# A minibinder against a Sneathia phage tail assembly chaperone

The surface this binder covers is mostly helical, with aromatic and aliphatic side chains set among charged ones and a short strand alongside. It belongs to a phage tail assembly chaperone from Sneathia, and the sequence may represent just one domain.

Target sequence: MSLKSFFKENNIKVEKVQYLASDRFKDEKGNYIYWILKVLTNQELDVIRDNCTKNIFEKHQPIQKLDSEKFAKEWIVKVIEFPNLYDKELQDNYGVMDPYDLLCEILTSGEMLALKEKINSLHEYDAKQVDDIKN

Starting binder, 71 residues: SAYINVNRGVTRRLFFRAFILGDSPPIRRAEDLLNQILRILDSGDESPEADAEKQRLIKEAMRIEDDVANQ

Structure prediction before any mutation:
Amino acid sequence: MSLKSFFKENNIKVEKVQYLASDRFKDEKGNYIYWILKVLTNQELDVIRDNCTKNIFEKHQPIQKLDSEKFAKEWIVKVIEFPNLYDKELQDNYGVMDPYDLLCEILTSGEMLALKEKINSLHEYDAKQVDDIKN
Amino acid sequence: SAYINVNRGVTRRLFFRAFILGDSPPIRRAEDLLNQILRILDSGDESPEADAEKQRLIKEAMRIEDDVANQ
Repeated sequence: MSLKSFFKENNIKVEKVQYLASDRFKDEKGNYIYWILKVLTNQELDVIRDNCTKNIFEKHQPIQKLDSEKFAKEWIVKVIEFPNLYDKELQDNYGVMDPYDLLCEILTSGEMLALKEKINSLHEYDAKQVDDIKN
Repeated sequence: SAYINVNRGVTRRLFFRAFILGDSPPIRRAEDLLNQILRILDSGDESPEADAEKQRLIKEAMRIEDDVANQ
């Protein structure tokens, strides 16, 4: 088996995925509308984490703490390439000003849970990969 | 290094899973452990003692989240 199979040009990267987040929306031809989810890189996720880290006081000491709710919401919104959750006309139609609030208006709670689970699975490092590296 | 990136990735994933599972006292505890892992990672301490502590914290946070997920 040749190590050439691992050359960068043979590395099939999962960058975008089509996902049917809801079957309640159809296009003009009556077809389901698939969402496009972007698999975020480690660098993109580190930027989000850095933007969501805050300084707090705990037991008389300043510490840095991740705002985990903000982190997760920014992760989710950043993953969704289509539909455009920043579209002003769409936000105005639903009466929201925030892309995550728009997402919560578009999807039912069950659809939202399924979406979160899908996003998690797309970014799962990979517990198997961790084991392979350590072994 | 690859080991540093893997620990950050697992930690990020566990924060995301904690969000999915929702706010509760055990999840707040799990998030506290995850923040301890981040502080070790950000300190740059790569000693065997720091690695062991990170692994202990990861396993405990996973255990807590698994327990909540199975309720």

The binder's first helix lies against target residues including F71, A72, W75 and I76, while its second meets the Q64–L66 strand and R49. All structures and binding effects here come from a model's assessment of the interface, with nothing measured. Each design changes the running best, initially the starting binder, and is compared with it.

## Design 1: F16L

With F16L, computed binding goes down sharply. Binder F16, on the first helix, lies against target A72, W75, I76, I119 and N120. The leucine variant cannot be placed reliably, but a smaller side chain probably underfills this largely hydrophobic site.

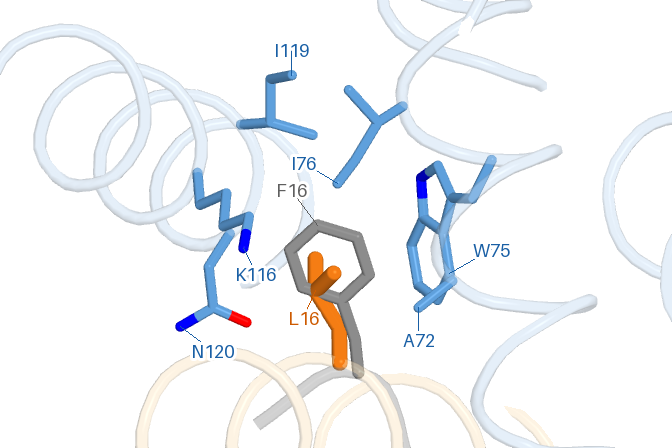
F16L beside target W75, I76 and I119, with the old side chain gray, the new one orange and target residues blue. Dashes in these pictures mark polar contacts in a single prediction; the text counts only contacts that most of the models share.

## Design 2: I20F

I20F sends computed binding a long way down. One turn beyond F16, the isoleucine rests on target K116 and N120. No dependable pose emerges with phenylalanine, whose rigid ring may be too bulky here.

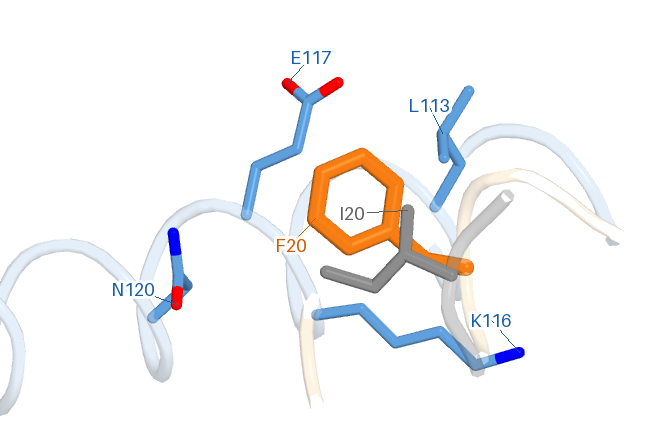
I20F with target L113, K116, E117 and N120.

## Design 3: D42Y

Changing D42 to tyrosine, D42Y, brings a large drop in computed binding. This aspartate on the binder's second helix forms a salt bridge with target R49. The variant's placement is uncertain, though neutral tyrosine cannot supply that charge pairing.

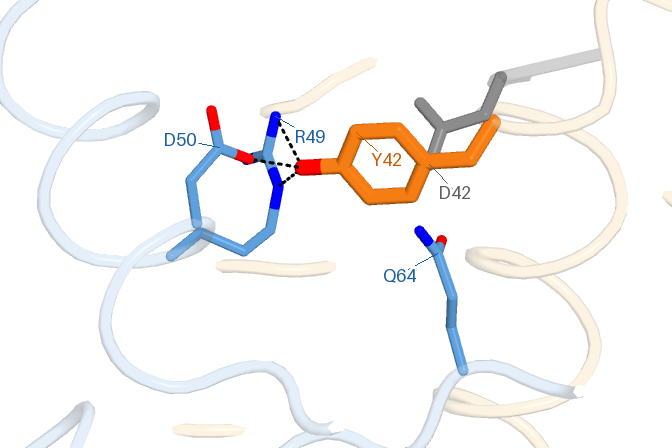
D42Y near target R49, D50 and Q64.

## Design 4: G9A and F19M

When G9A and F19M are combined, computed binding goes down steeply. Binder position 9 only grazes target Y125 as either residue. F19 spreads across target E69, A72, K73, I76 and K116, whereas methionine keeps just A72 and K116. Binder I58 picks up target I133, but the lost aromatic coverage looks more important, although the changes are not separated.

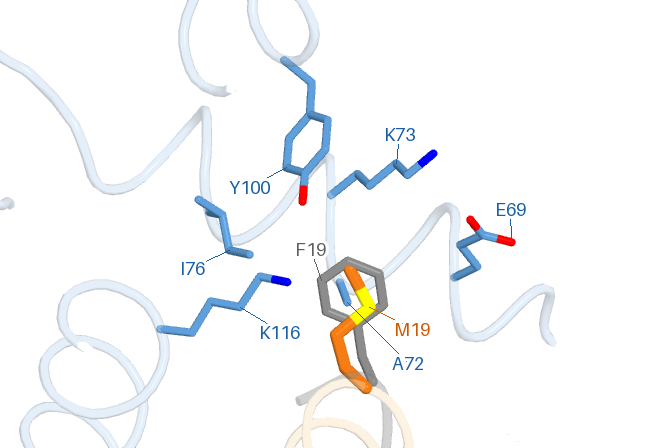
F19M among target E69, A72, K73, I76 and K116.

## Design 5: D42Q

Computed binding goes far down with D42Q. Glutamine is polar and smaller than tyrosine, yet it too leaves the complex without a trustworthy pose. Both replacements remove the negative charge facing target R49, which suggests that the salt bridge matters.

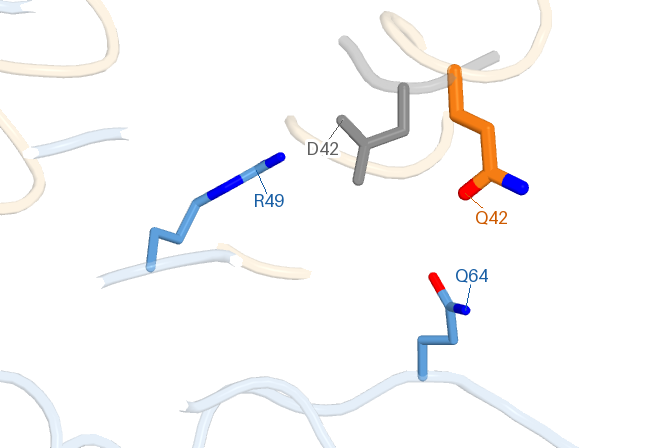
D42Q laid onto the earlier design's pose, beside target R49 and Q64.

## Design 6: I20Q

I20Q takes computed binding down heavily. Glutamine still touches target K116 but loses the contact isoleucine makes with N120. A polar amide is probably a poor substitute for a compact hydrocarbon against these side chains.

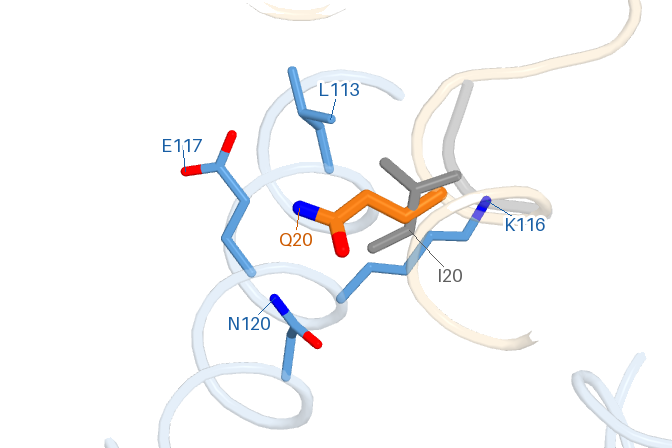
I20Q alongside target K116 and N120.

## Design 7: I20M

For I20M, computed binding goes down, though less than with phenylalanine or glutamine. Methionine keeps both target K116 and N120, but the binder shifts its pose. Hydrophobic character seems to help, with isoleucine's branched shape perhaps seating the helix better.

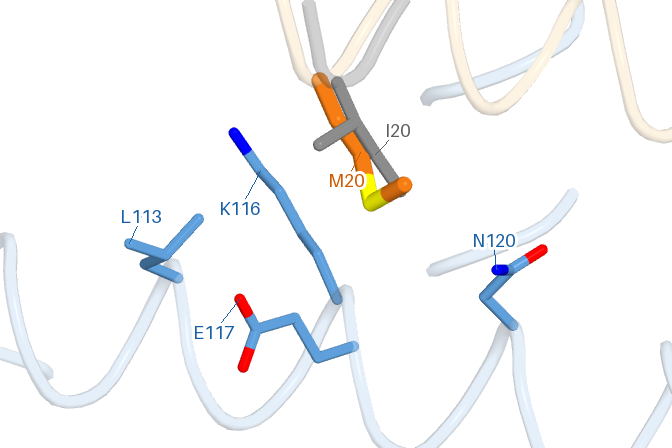
I20M with target L113, K116, E117 and N120 around it.

## Design 8: N35K

N35K produces a steep fall in computed binding. The asparagine, on the second helix, lies against target K65 and hydrogen bonds to the backbone of L66. The lysine variant has no reliable pose; it may suffer from losing the amide and bringing positive charge near K65.

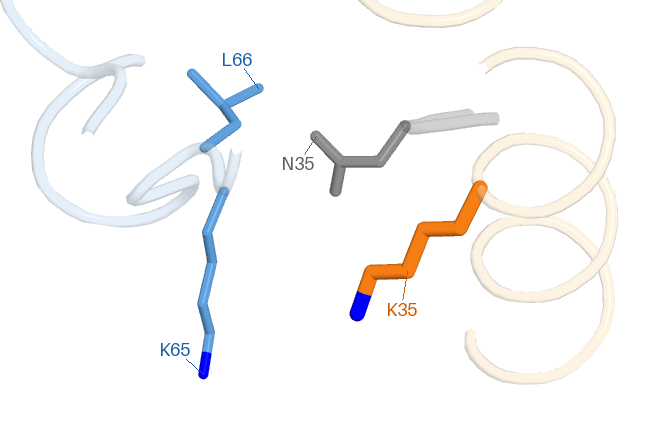
N35K next to target K65 and L66.

## Design 9: F19E and I20S

Together, F19E and I20S drive computed binding far down. Glutamate keeps target A72 and forms a salt bridge with K116, but gives up E69, K73 and I76. Serine loses N120 and only brushes K116, and binder F15 loses target S68. The new charge pair apparently cannot offset so much lost packing.

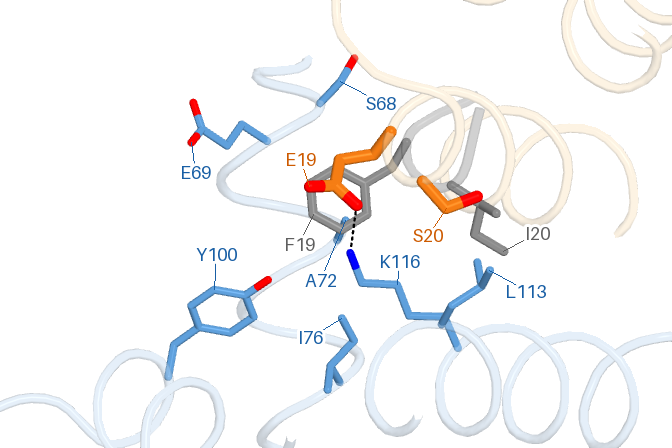
F19E and I20S near target A72, I76, L113 and K116.

## Design 10: N35Y

With N35Y, computed binding again goes down greatly. The model finds no convincing arrangement, so the new contacts are unknown. Tyrosine may be too large to sit beside the target strand and reproduce asparagine's hydrogen bond to the L66 backbone.

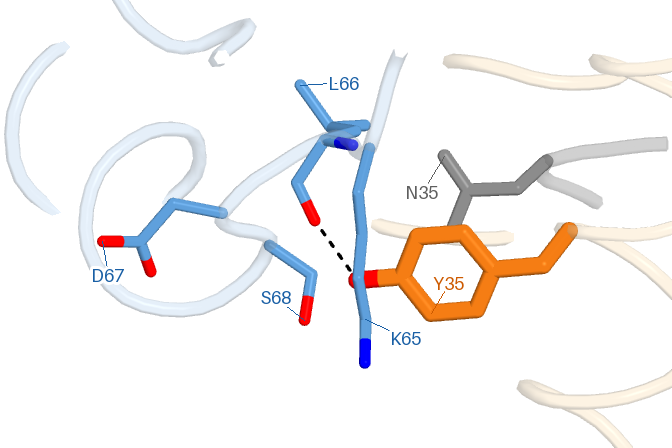
N35Y beside target K65, L66, D67 and S68.

## Design 11: R39V

Computed binding goes down with R39V. From the second helix, arginine reaches the backbone of target Q64 and hydrogen bonds to it. Valine, short and nonpolar, makes no lasting contact with the target, which plausibly accounts for the loss.

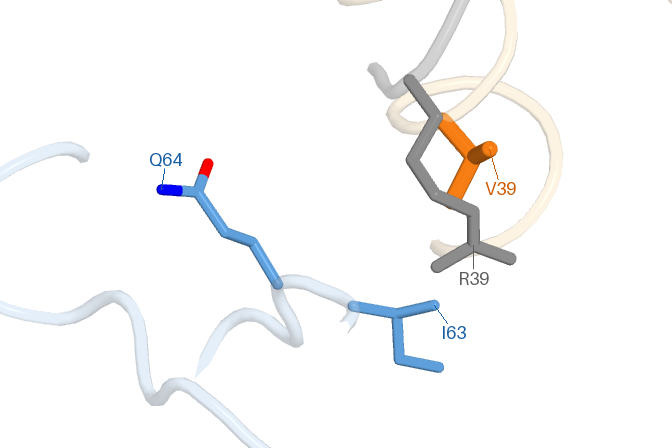
R39V with target I63 and Q64.

## Design 12: R12A and I37V

The pair R12A and I37V sends computed binding up. R12, on the first helix, hydrogen bonds to target N42, forms a salt bridge with D46 and lies against L45, F71 and W75. Alanine retains only F71 and W75, while binder position 37 has no persistent target contact before or after.

These contacts do not explain the gain. Arginine's charge may be awkward near the hydrophobic residues and target R49, but neither change is tested alone. Both carry forward in the new running best.

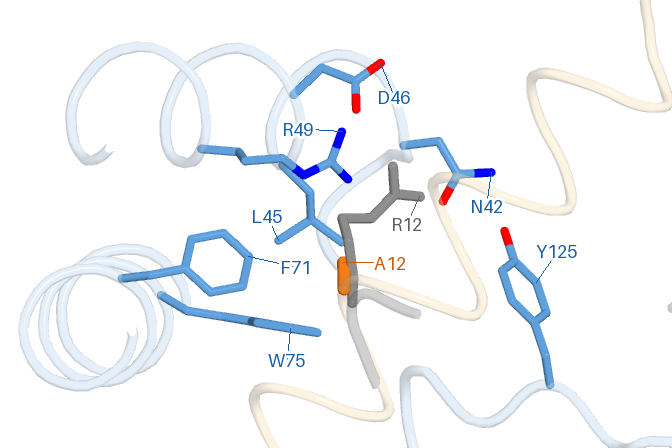
R12A amid target N42, L45, D46, F71 and W75.

## Design 13: F19Y and M62Q

Adding F19Y and M62Q moves computed binding down. Tyrosine keeps the contacts F19 has in the running best, with target E69, A72 and K116, and adds a hydrogen bond to Y100. Position 62, on the binder's third helix, goes from grazing target V130 to grazing A127. Binder V6 gains target Q129, and V10 trades Y125 for D126. The cause is unclear, but an added hydrogen bond evidently guarantees no gain.

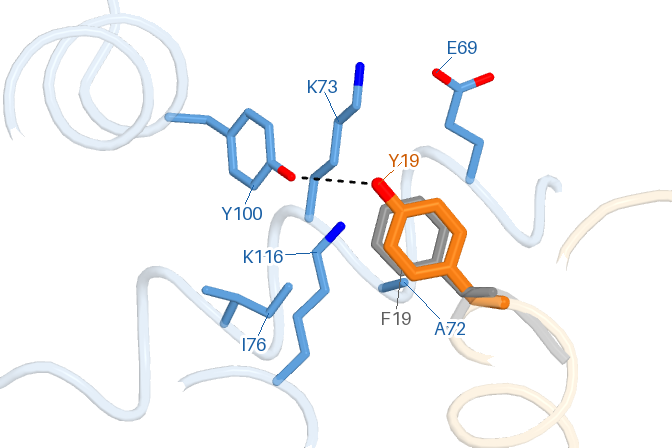
F19Y facing target E69, A72, Y100 and K116.

## Design 14: N35Q

With N35Q, computed binding goes up. Glutamine preserves the contact with target K65 and the hydrogen bond to the L66 backbone, and also packs against L66. Elsewhere, binder V6 gains target Q129 and F19 regains K73. Unlike lysine or tyrosine, glutamine keeps the neutral amide, and its extra methylene probably improves the fit. This becomes the running best.

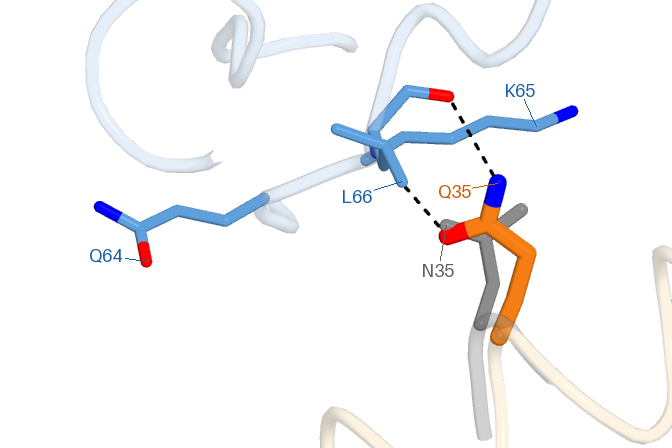
N35Q beside target Q64, K65 and L66.

## Design 15: L38K

L38K pulls computed binding sharply down. Leucine on the second helix nestles against target R49 and L66, whereas lysine holds neither. Binder V10, R13 and F19 also lose target I133, Y125 and K73, respectively. Replacing a hydrophobic side chain with a positive one beside R49 likely unsettles the wider interface.

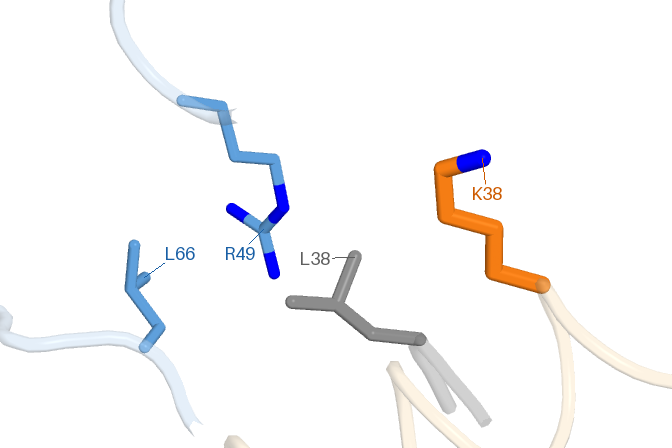
L38K with target R49 and L66.

## Design 16: R17Y and Q35I

Combining R17Y with Q35I, computed binding goes down by a wide margin. Binder R17, on the first helix, has no regular target partner, while Q35 engages target K65 and L66. Isoleucine cannot make the side-chain hydrogen bond to the L66 backbone, so it is the likelier cause. With two changes and an uncertain pose, that remains an inference.

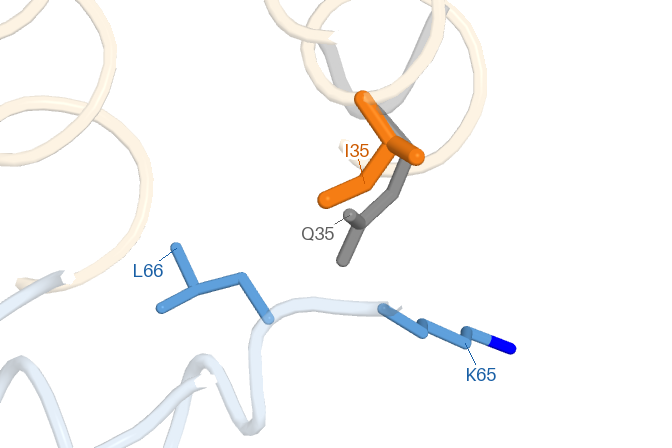
Q35I laid onto the earlier design's pose, next to target K65 and L66.

## Design 17: A12Y

A12Y takes computed binding up. In the running best, alanine touches only target F71. Tyrosine lies against L45, D46, R49, F71 and W75 and hydrogen bonds to D46, although binder V6 loses target Q129. The ring seems to fill the space arginine once occupied, meeting D46 without bringing in a positive charge. The change is kept.

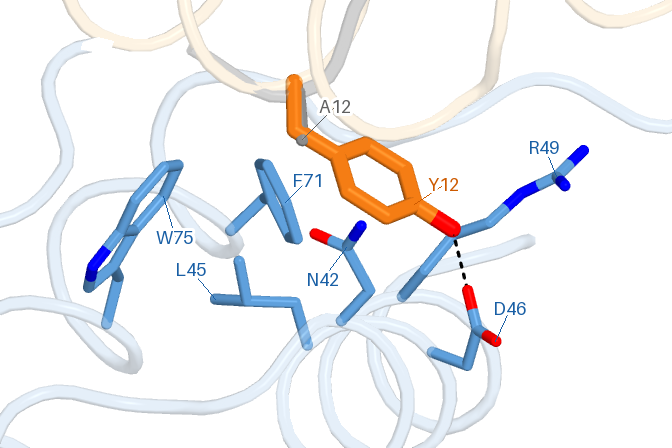
A12Y among target L45, D46, R49, F71 and W75.

## The best design and what the target favors

Design 17 is the best overall. It differs from the start by R12Y, N35Q and I37V, and has much higher computed binding and a confidently predicted interface.

Final binder: SAYINVNRGVTYRLFFRAFILGDSPPIRRAEDLLQQVLRILDSGDESPEADAEKQRLIKEAMRIEDDVANQ

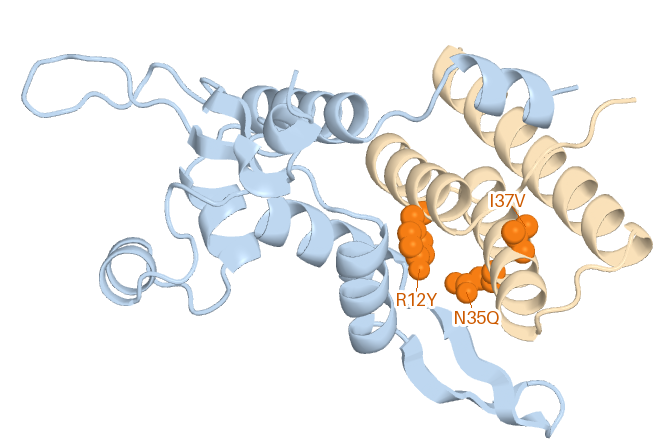
The whole final complex, with the target pale blue, the binder pale orange and side chains that differ from the start as orange spheres.

On the binder's first helix, the predictions favor aromatic coverage: tyrosine at 12 against target F71, W75 and D46, and phenylalanine at 16 against W75, I76 and I119. F19 also appears preferred, although its replacements all come with a second change. Position 20 does best with compact, branched isoleucine against target K116 and N120. Binder F15 and E31 contribute contacts around target S68 but are untested.

On the second helix, they favor a neutral amide at 35, preferably glutamine, for the target L66 backbone, leucine at 38 against L66 and R49, and aspartate at 42 to pair with R49. Arginine is preferred to valine at 39, though its hydrogen bond is not among the final contacts.

The predictions argue against shrinking F16 or F19, making position 20 bulky or polar, placing lysine at 35 or 38, putting a ring at 35, and removing the negative charge at 42.